# Substitutions in a nanobody against a protein adenylyltransferase

The target was a protein adenylyltransferase.

Target sequence: MEDLKKIIVPVLRRYGVRRAAVFGSFARGEAREDSDLDIIVEFEEGRSLLDLAGLKVELEDVLGRRVDVVTYGSLHPLLRERVLKEEKRIL

Starting nanobody, numbered sequentially along the chain: QVQLVESGGGLVQPGGSLRLSCAASGFPFDIYRMSWVRQAPGEGFEWVSSILRGEPPQDGDSAKGRFTTSRDDAKNTLYLQMSNLQPEDTGVYYCATGLNRKRPGSGRSWGQGTQVTVSS

All structures and binding outcomes here were computed predictions, not measurements.

Mutant 1 combined p.Pro28Gln and p.Tyr32His in the binder's CDR1. Pro28 had grazed target Arg14, while Tyr32 had hydrogen-bonded to target Glu58 and rested against target Asp61 and Val62. The mutant was predicted to bind more weakly than the starting design, which remained the baseline. It could not be placed reliably on the target. Losing the tyrosine's contacts was a plausible cause, but neither substitution was tested alone.

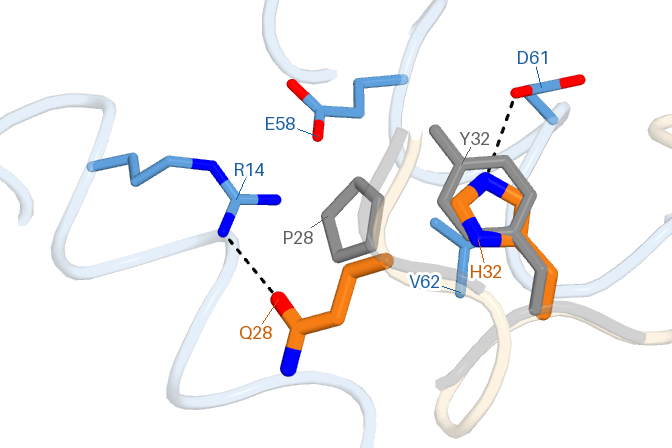
Binder p.Tyr32His and p.Pro28Gln, with old side chains in gray, new ones in orange, and target Arg14, Glu58, Asp61 and Val62 in blue. In every panel, a dashed line is a polar contact in that particular model; only those that persist from model to model count as bonds in the text.

Mutant 2 carried p.Gly54Glu in CDR2, where the glycine had brushed target Asp3. The model indicated a greatly weakened interface and gave no dependable pose. A carboxylate near Asp3 may have been repelled, or the loop may have needed glycine's small size and backbone freedom.

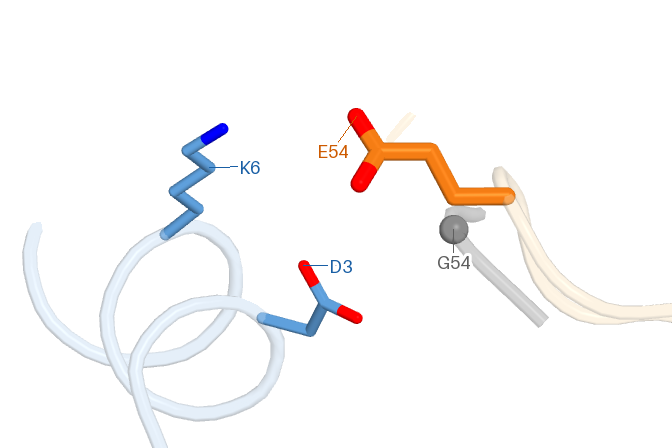
Binder p.Gly54Glu with target Asp3 and Lys6.

Mutant 3 introduced p.Arg108Ser in CDR3, replacing an arginine that lay against target Asp61. This made for a worse predicted binder. Its placement was uncertain, but serine probably lacked the reach and positive charge that suited this acidic part of the target.

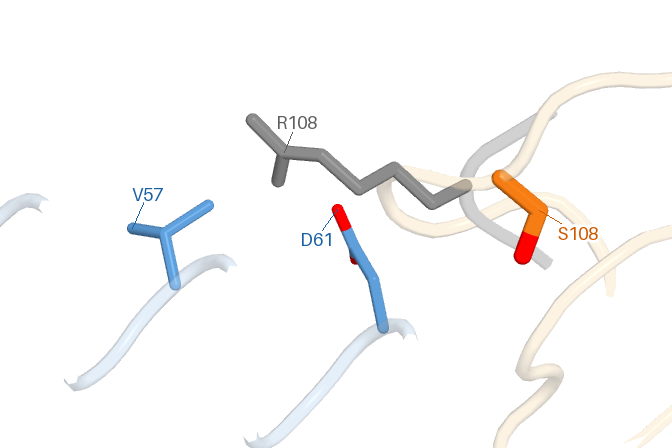
Binder p.Arg108Ser with target Val57 and Asp61.

Mutant 4 paired p.Gln58Tyr in CDR2 with p.Thr97His in CDR3. Gln58 had lightly contacted target Glu33, and Thr97 had hydrogen-bonded to target Asp61. With both substitutions, the binder was expected to bind less avidly. No clear pose emerged. Histidine may have been too bulky to reproduce threonine's bond, though the tyrosine could also have contributed.

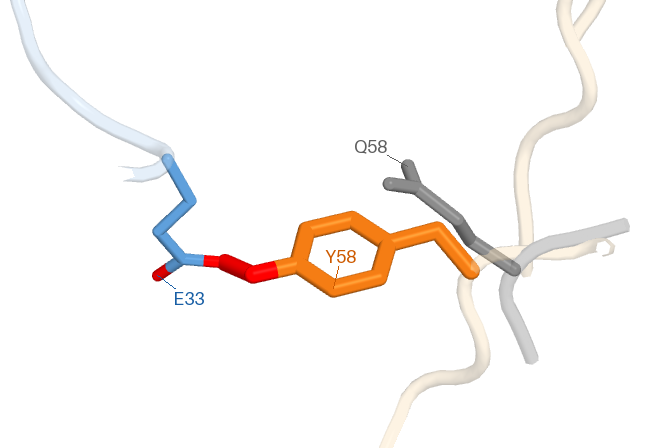
Binder p.Gln58Tyr with target Glu33.

Mutant 5 combined p.Tyr32Lys and p.Thr97Arg. Both original residues had contacted target Asp61, with Tyr32 also reaching target Glu58 and Val62. Were the pair adopted, the prediction ran, the target would be held far more weakly. The binding geometry was unresolved. Positive charge near an acidic helix apparently could not replace the fit of the original side chains.

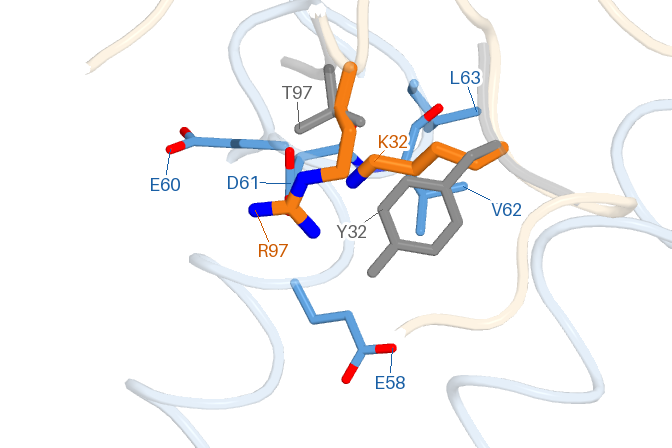
Binder p.Tyr32Lys and p.Thr97Arg, overlaid on the baseline pose, with target Glu58, Glu60, Asp61 and Val62.

Mutant 6 carried p.Arg101Ser in CDR3, where the arginine had formed a salt bridge with Glu33 in a target loop. Its computed binding was weaker than the baseline's, with no trustworthy pose. A short, neutral serine could not keep that ion pair, which likely explained the loss.

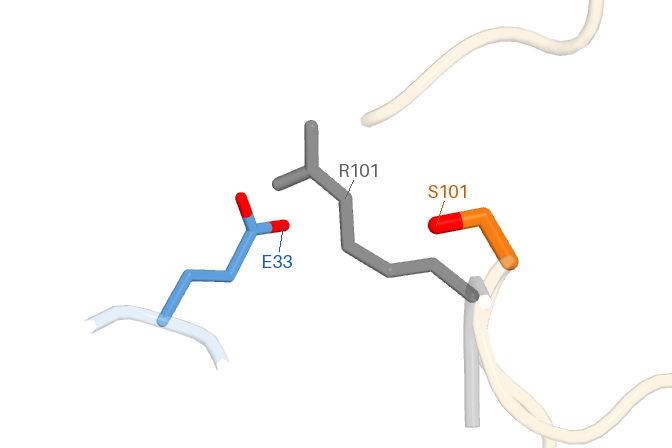
Binder p.Arg101Ser with target Glu33.

Mutant 7 joined p.Gly54Tyr with p.Gly98Ile. Gly54 had skimmed target Asp3, while Gly98 in CDR3 had hydrogen-bonded through its backbone to target Asp61, including that residue's main chain. The model pointed to a severely weakened interface and could not settle the complex. Backbone bonding requires a close approach, which a branched isoleucine might have blocked, although the tyrosine's share was unknown.

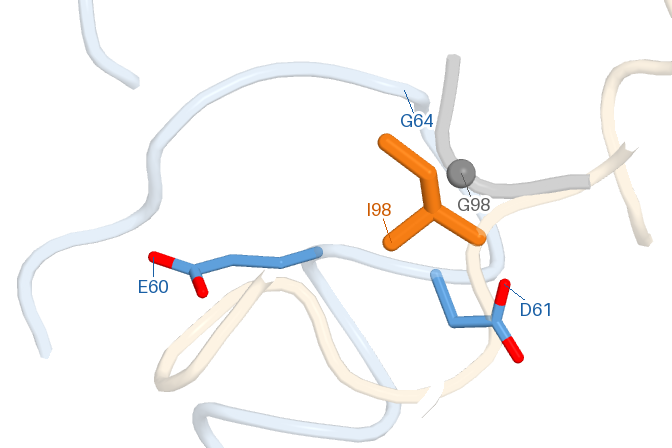
Binder p.Gly98Ile, overlaid on the baseline pose, with target Glu60, Asp61 and Gly64.

Mutant 8 combined p.Arg33Met and p.Gly98Arg. Arg33 in CDR1 had shared a backbone hydrogen bond with target Val62 and leaned on target Leu63, close to the like charge of target Arg65. Gly98 had bonded to target Asp61. The pair made for a far worse predicted binder, without a reliable placement. Any relief of repulsion was perhaps outweighed by crowding at binder position 98 or by losing Arg33's packing.

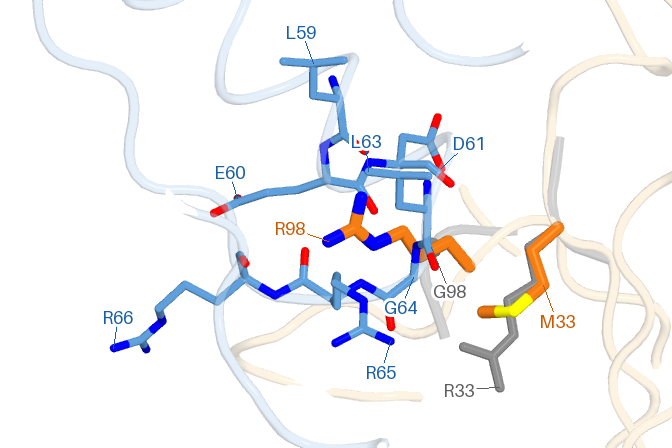
Binder p.Gly98Arg and p.Arg33Met, overlaid on the baseline pose, with target Asp61, Leu63, Gly64 and Arg65.

Mutant 9 carried p.Thr97Val alone, changing a hydrogen-bond partner of target Asp61. With it, the binder was predicted to bind less avidly, and its pose was uncertain. Valine has nearly threonine's shape but no hydroxyl, so the hydrogen bond itself probably mattered.

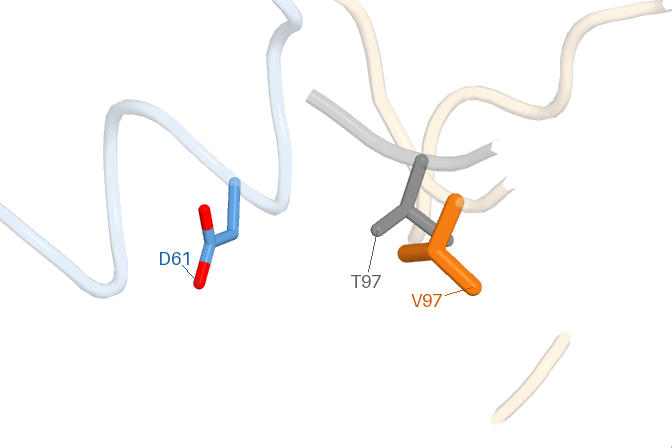
Binder p.Thr97Val with target Asp61.

Mutant 10 introduced p.Leu52Gln in CDR2, where leucine had rested against target Ile7. With this substitution adopted, the target was expected to be held more tightly. Gln52 kept the Ile7 contact and added a hydrogen bond to the backbone of target Val62. Its methylenes apparently preserved the packing while its amide supplied a donor that leucine lacked. This mutant replaced the starting design as the baseline.

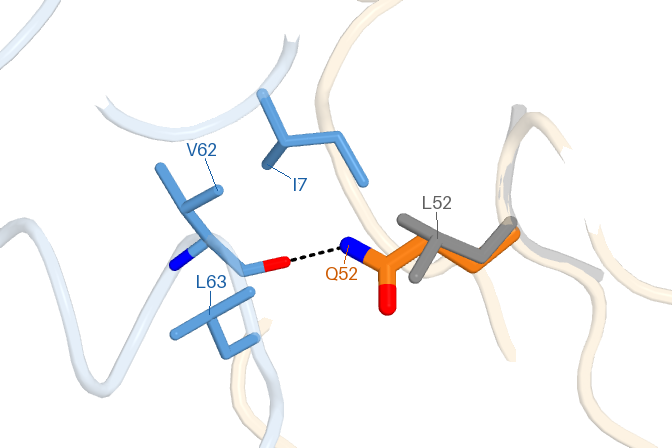
Binder p.Leu52Gln with target Ile7, Val62 and Leu63.

Mutant 11 paired p.Pro57Val in CDR2 with p.Leu99Phe in CDR3. Pro57 had made no consistent target contact, and Leu99 had only grazed target Gly64. The mutant was predicted to bind more strongly than the baseline, and both substitutions were carried forward. Neither new residue gained contacts, but others shifted. Binder Gln58 traded a hydrogen bond to target Glu33 for packing against it. Binder Lys102 moved its salt bridge from target Asp34 to Asp36 and bonded to Asp34's backbone. The benefit may have come from repositioned loops, and neither substitution could be credited alone.

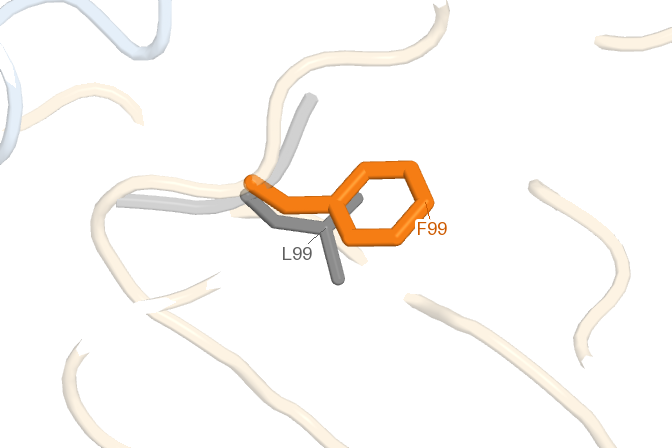
Binder p.Leu99Phe, with no target residue near enough to be drawn.

Mutant 12 carried p.Arg33Gly. In the baseline, Arg33 had bonded to the backbones of target Val62 and Leu63 and lain against Leu63, still near target Arg65. The model indicated a much weaker interface, with no dependable pose. The arginine's contacts seemed worth more than the repulsion cost, and glycine may also have loosened the loop.

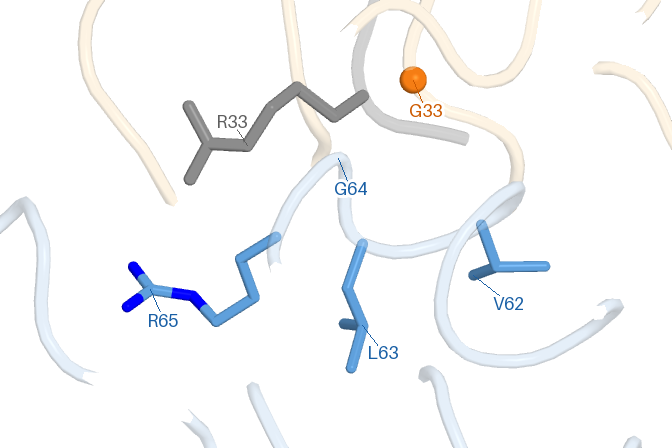
Binder p.Arg33Gly with target Val62, Leu63, Gly64 and Arg65.

Mutant 13 combined p.Ile31Leu in CDR1 with the reversion p.Gln52Leu. Ile31 had nestled against target Ile7 and Val62, while Gln52 had touched the former and bonded to the latter's backbone. Together they made for a far worse predicted binder. Leu31 only brushed target Lys6, Ile7, Pro10 and Val62, and Leu52 kept its packing without the hydrogen bond. Both losses plausibly contributed.

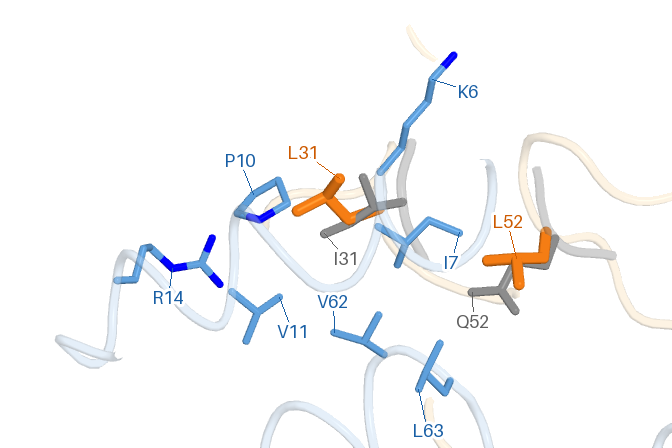
Binder p.Ile31Leu and p.Gln52Leu with target Lys6, Ile7, Pro10 and Val62.

Mutant 14 introduced p.Lys102Arg in CDR3. The lysine had lain against target Asp34, bonded to its backbone and formed a salt bridge with target Asp36. With arginine, the binder was expected to bind about as before. The same contacts persisted, suggesting that either long, positive side chain served. The baseline kept lysine.

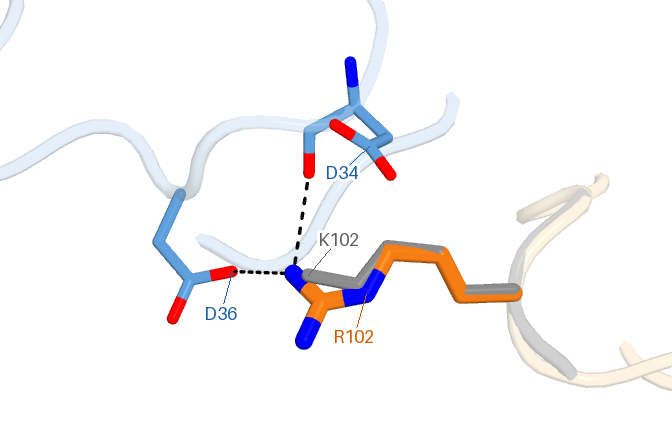
Binder p.Lys102Arg with target Asp34 and Asp36.

Mutant 15 carried p.Gly54Asn, at the glycine that had just reached target Asp3. Were it adopted, the model suggested, the target would be held more weakly. Asn54 pressed against Asp3, but binder Ile31 lost its packing with target Ile7. Since asparagine is neutral, charge alone could not explain this position's behavior; adding a side chain probably disturbed the neighboring fit.

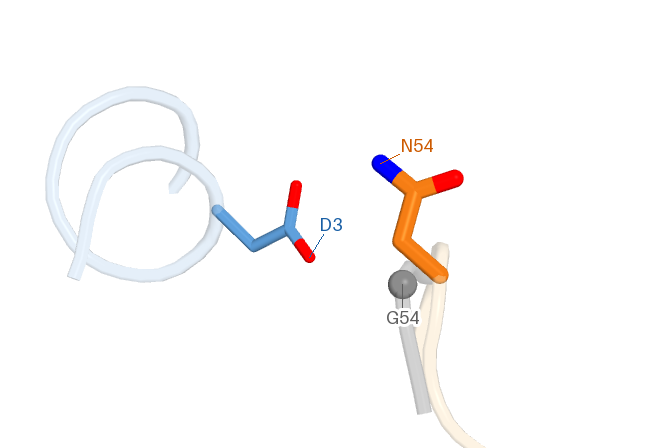
Binder p.Gly54Asn with target Asp3.

Mutant 16 introduced p.Ile31Glu where isoleucine had contacted target Ile7 and Val62. Its predicted binding was far weaker than the baseline's, and no reliable complex emerged. Placing a carboxylate against this hydrophobic patch would likely have stripped away its water without offering a polar partner.

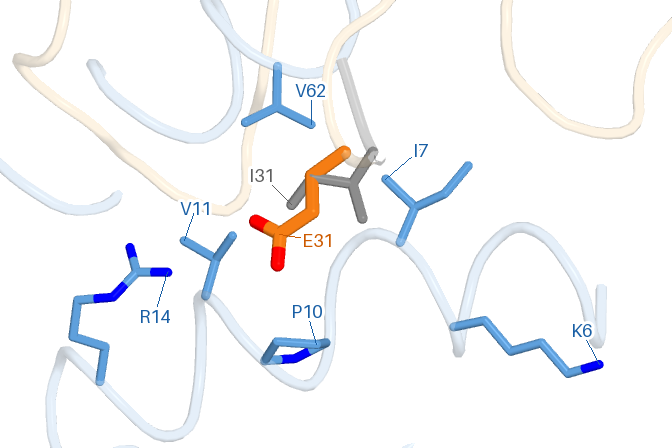
Binder p.Ile31Glu, overlaid on the baseline pose, with target Ile7, Pro10, Val11 and Val62.

Mutant 17 paired p.Gln58Arg with the reversion p.Phe99Leu. Gln58 had rested on target Glu33, and Phe99 had skimmed target Gly64. The model predicted a sharply weakened interface and left the pose unresolved. Arginine near a glutamate might have seemed favorable, and the contacts did not explain the result or show which substitution caused it.

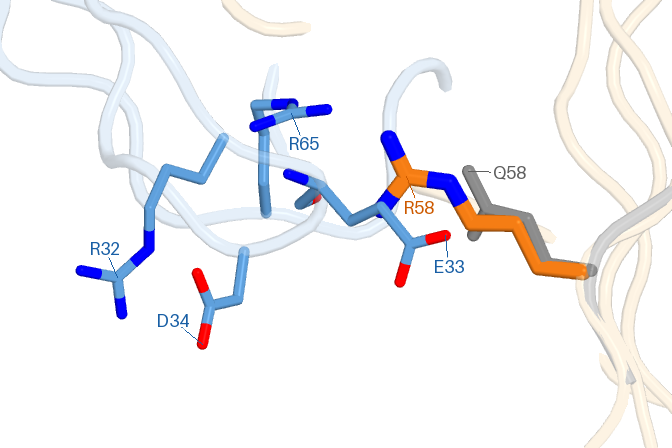
Binder p.Gln58Arg, overlaid on the baseline pose, with target Arg32, Glu33, Asp34 and Arg65.

Mutant 18 carried p.Arg53Met in CDR2, where arginine had made only glancing contact with target Asp3, Lys6 and Ile7. This made for a better predicted binder, which became the baseline. Met53 settled against Lys6 and Ile7. Its flexible, nonpolar chain probably extended the hydrophobic contact while removing a positive charge near the target's lysine.

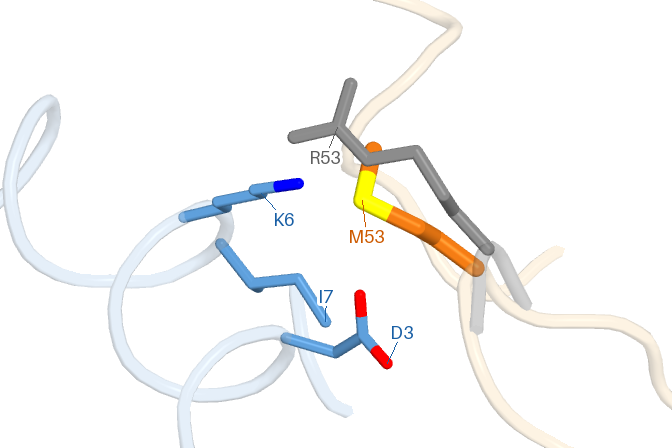
Binder p.Arg53Met with target Asp3, Lys6 and Ile7.

The best design overall carried p.Leu52Gln, p.Arg53Met, p.Pro57Val and p.Leu99Phe. It was predicted to bind far better than the starting nanobody, with a confidently modelled interface.

Final sequence: QVQLVESGGGLVQPGGSLRLSCAASGFPFDIYRMSWVRQAPGEGFEWVSSIQMGEPVQDGDSAKGRFTTSRDDAKNTLYLQMSNLQPEDTGVYYCATGFNRKRPGSGRSWGQGTQVTVSS

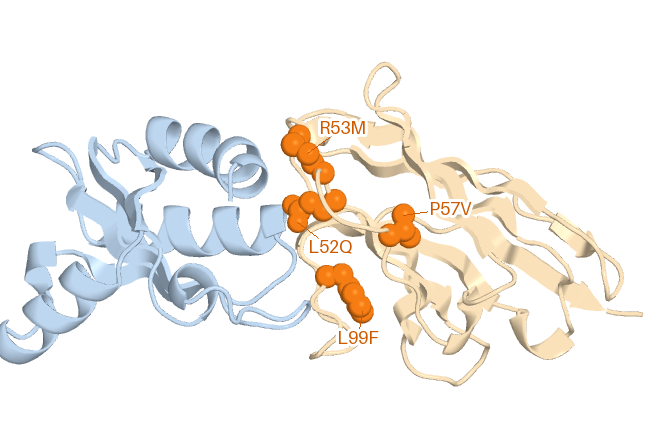
The final complex, with the target in pale blue, the binder in pale orange and side chains that differ from the start as orange spheres.

Around target Ile7 and Val62, the predictions favored close nonpolar packing from binder Ile31 and Met53, with Gln52 adding a hydrogen bond to the target's backbone. Along target Asp61 to Leu63, they favored keeping the binder's hydroxyl at Thr97 and its long arginines at 33 and 108. The binder's aromatic Tyr32 and backbone-bonding Gly98 also held this stretch, though neither was changed alone. At the target's acidic loop, Glu33 to Asp36, they favored long, positive binder side chains: arginine at 101 and lysine or arginine at 102, although Lys102 retained only its packing in the final model. Binder Val57 and Phe99 were supported only as a pair.

The predictions disfavored adding a side chain at binder Gly54, putting a negative charge at 31, removing the hydroxyl at 97, or shortening the arginines at 33, 101 and 108. Mutants that added positive charge near the target's acidic residues also fared poorly, though each carried two substitutions, suggesting that complementary charge could not make up for a disturbed fit.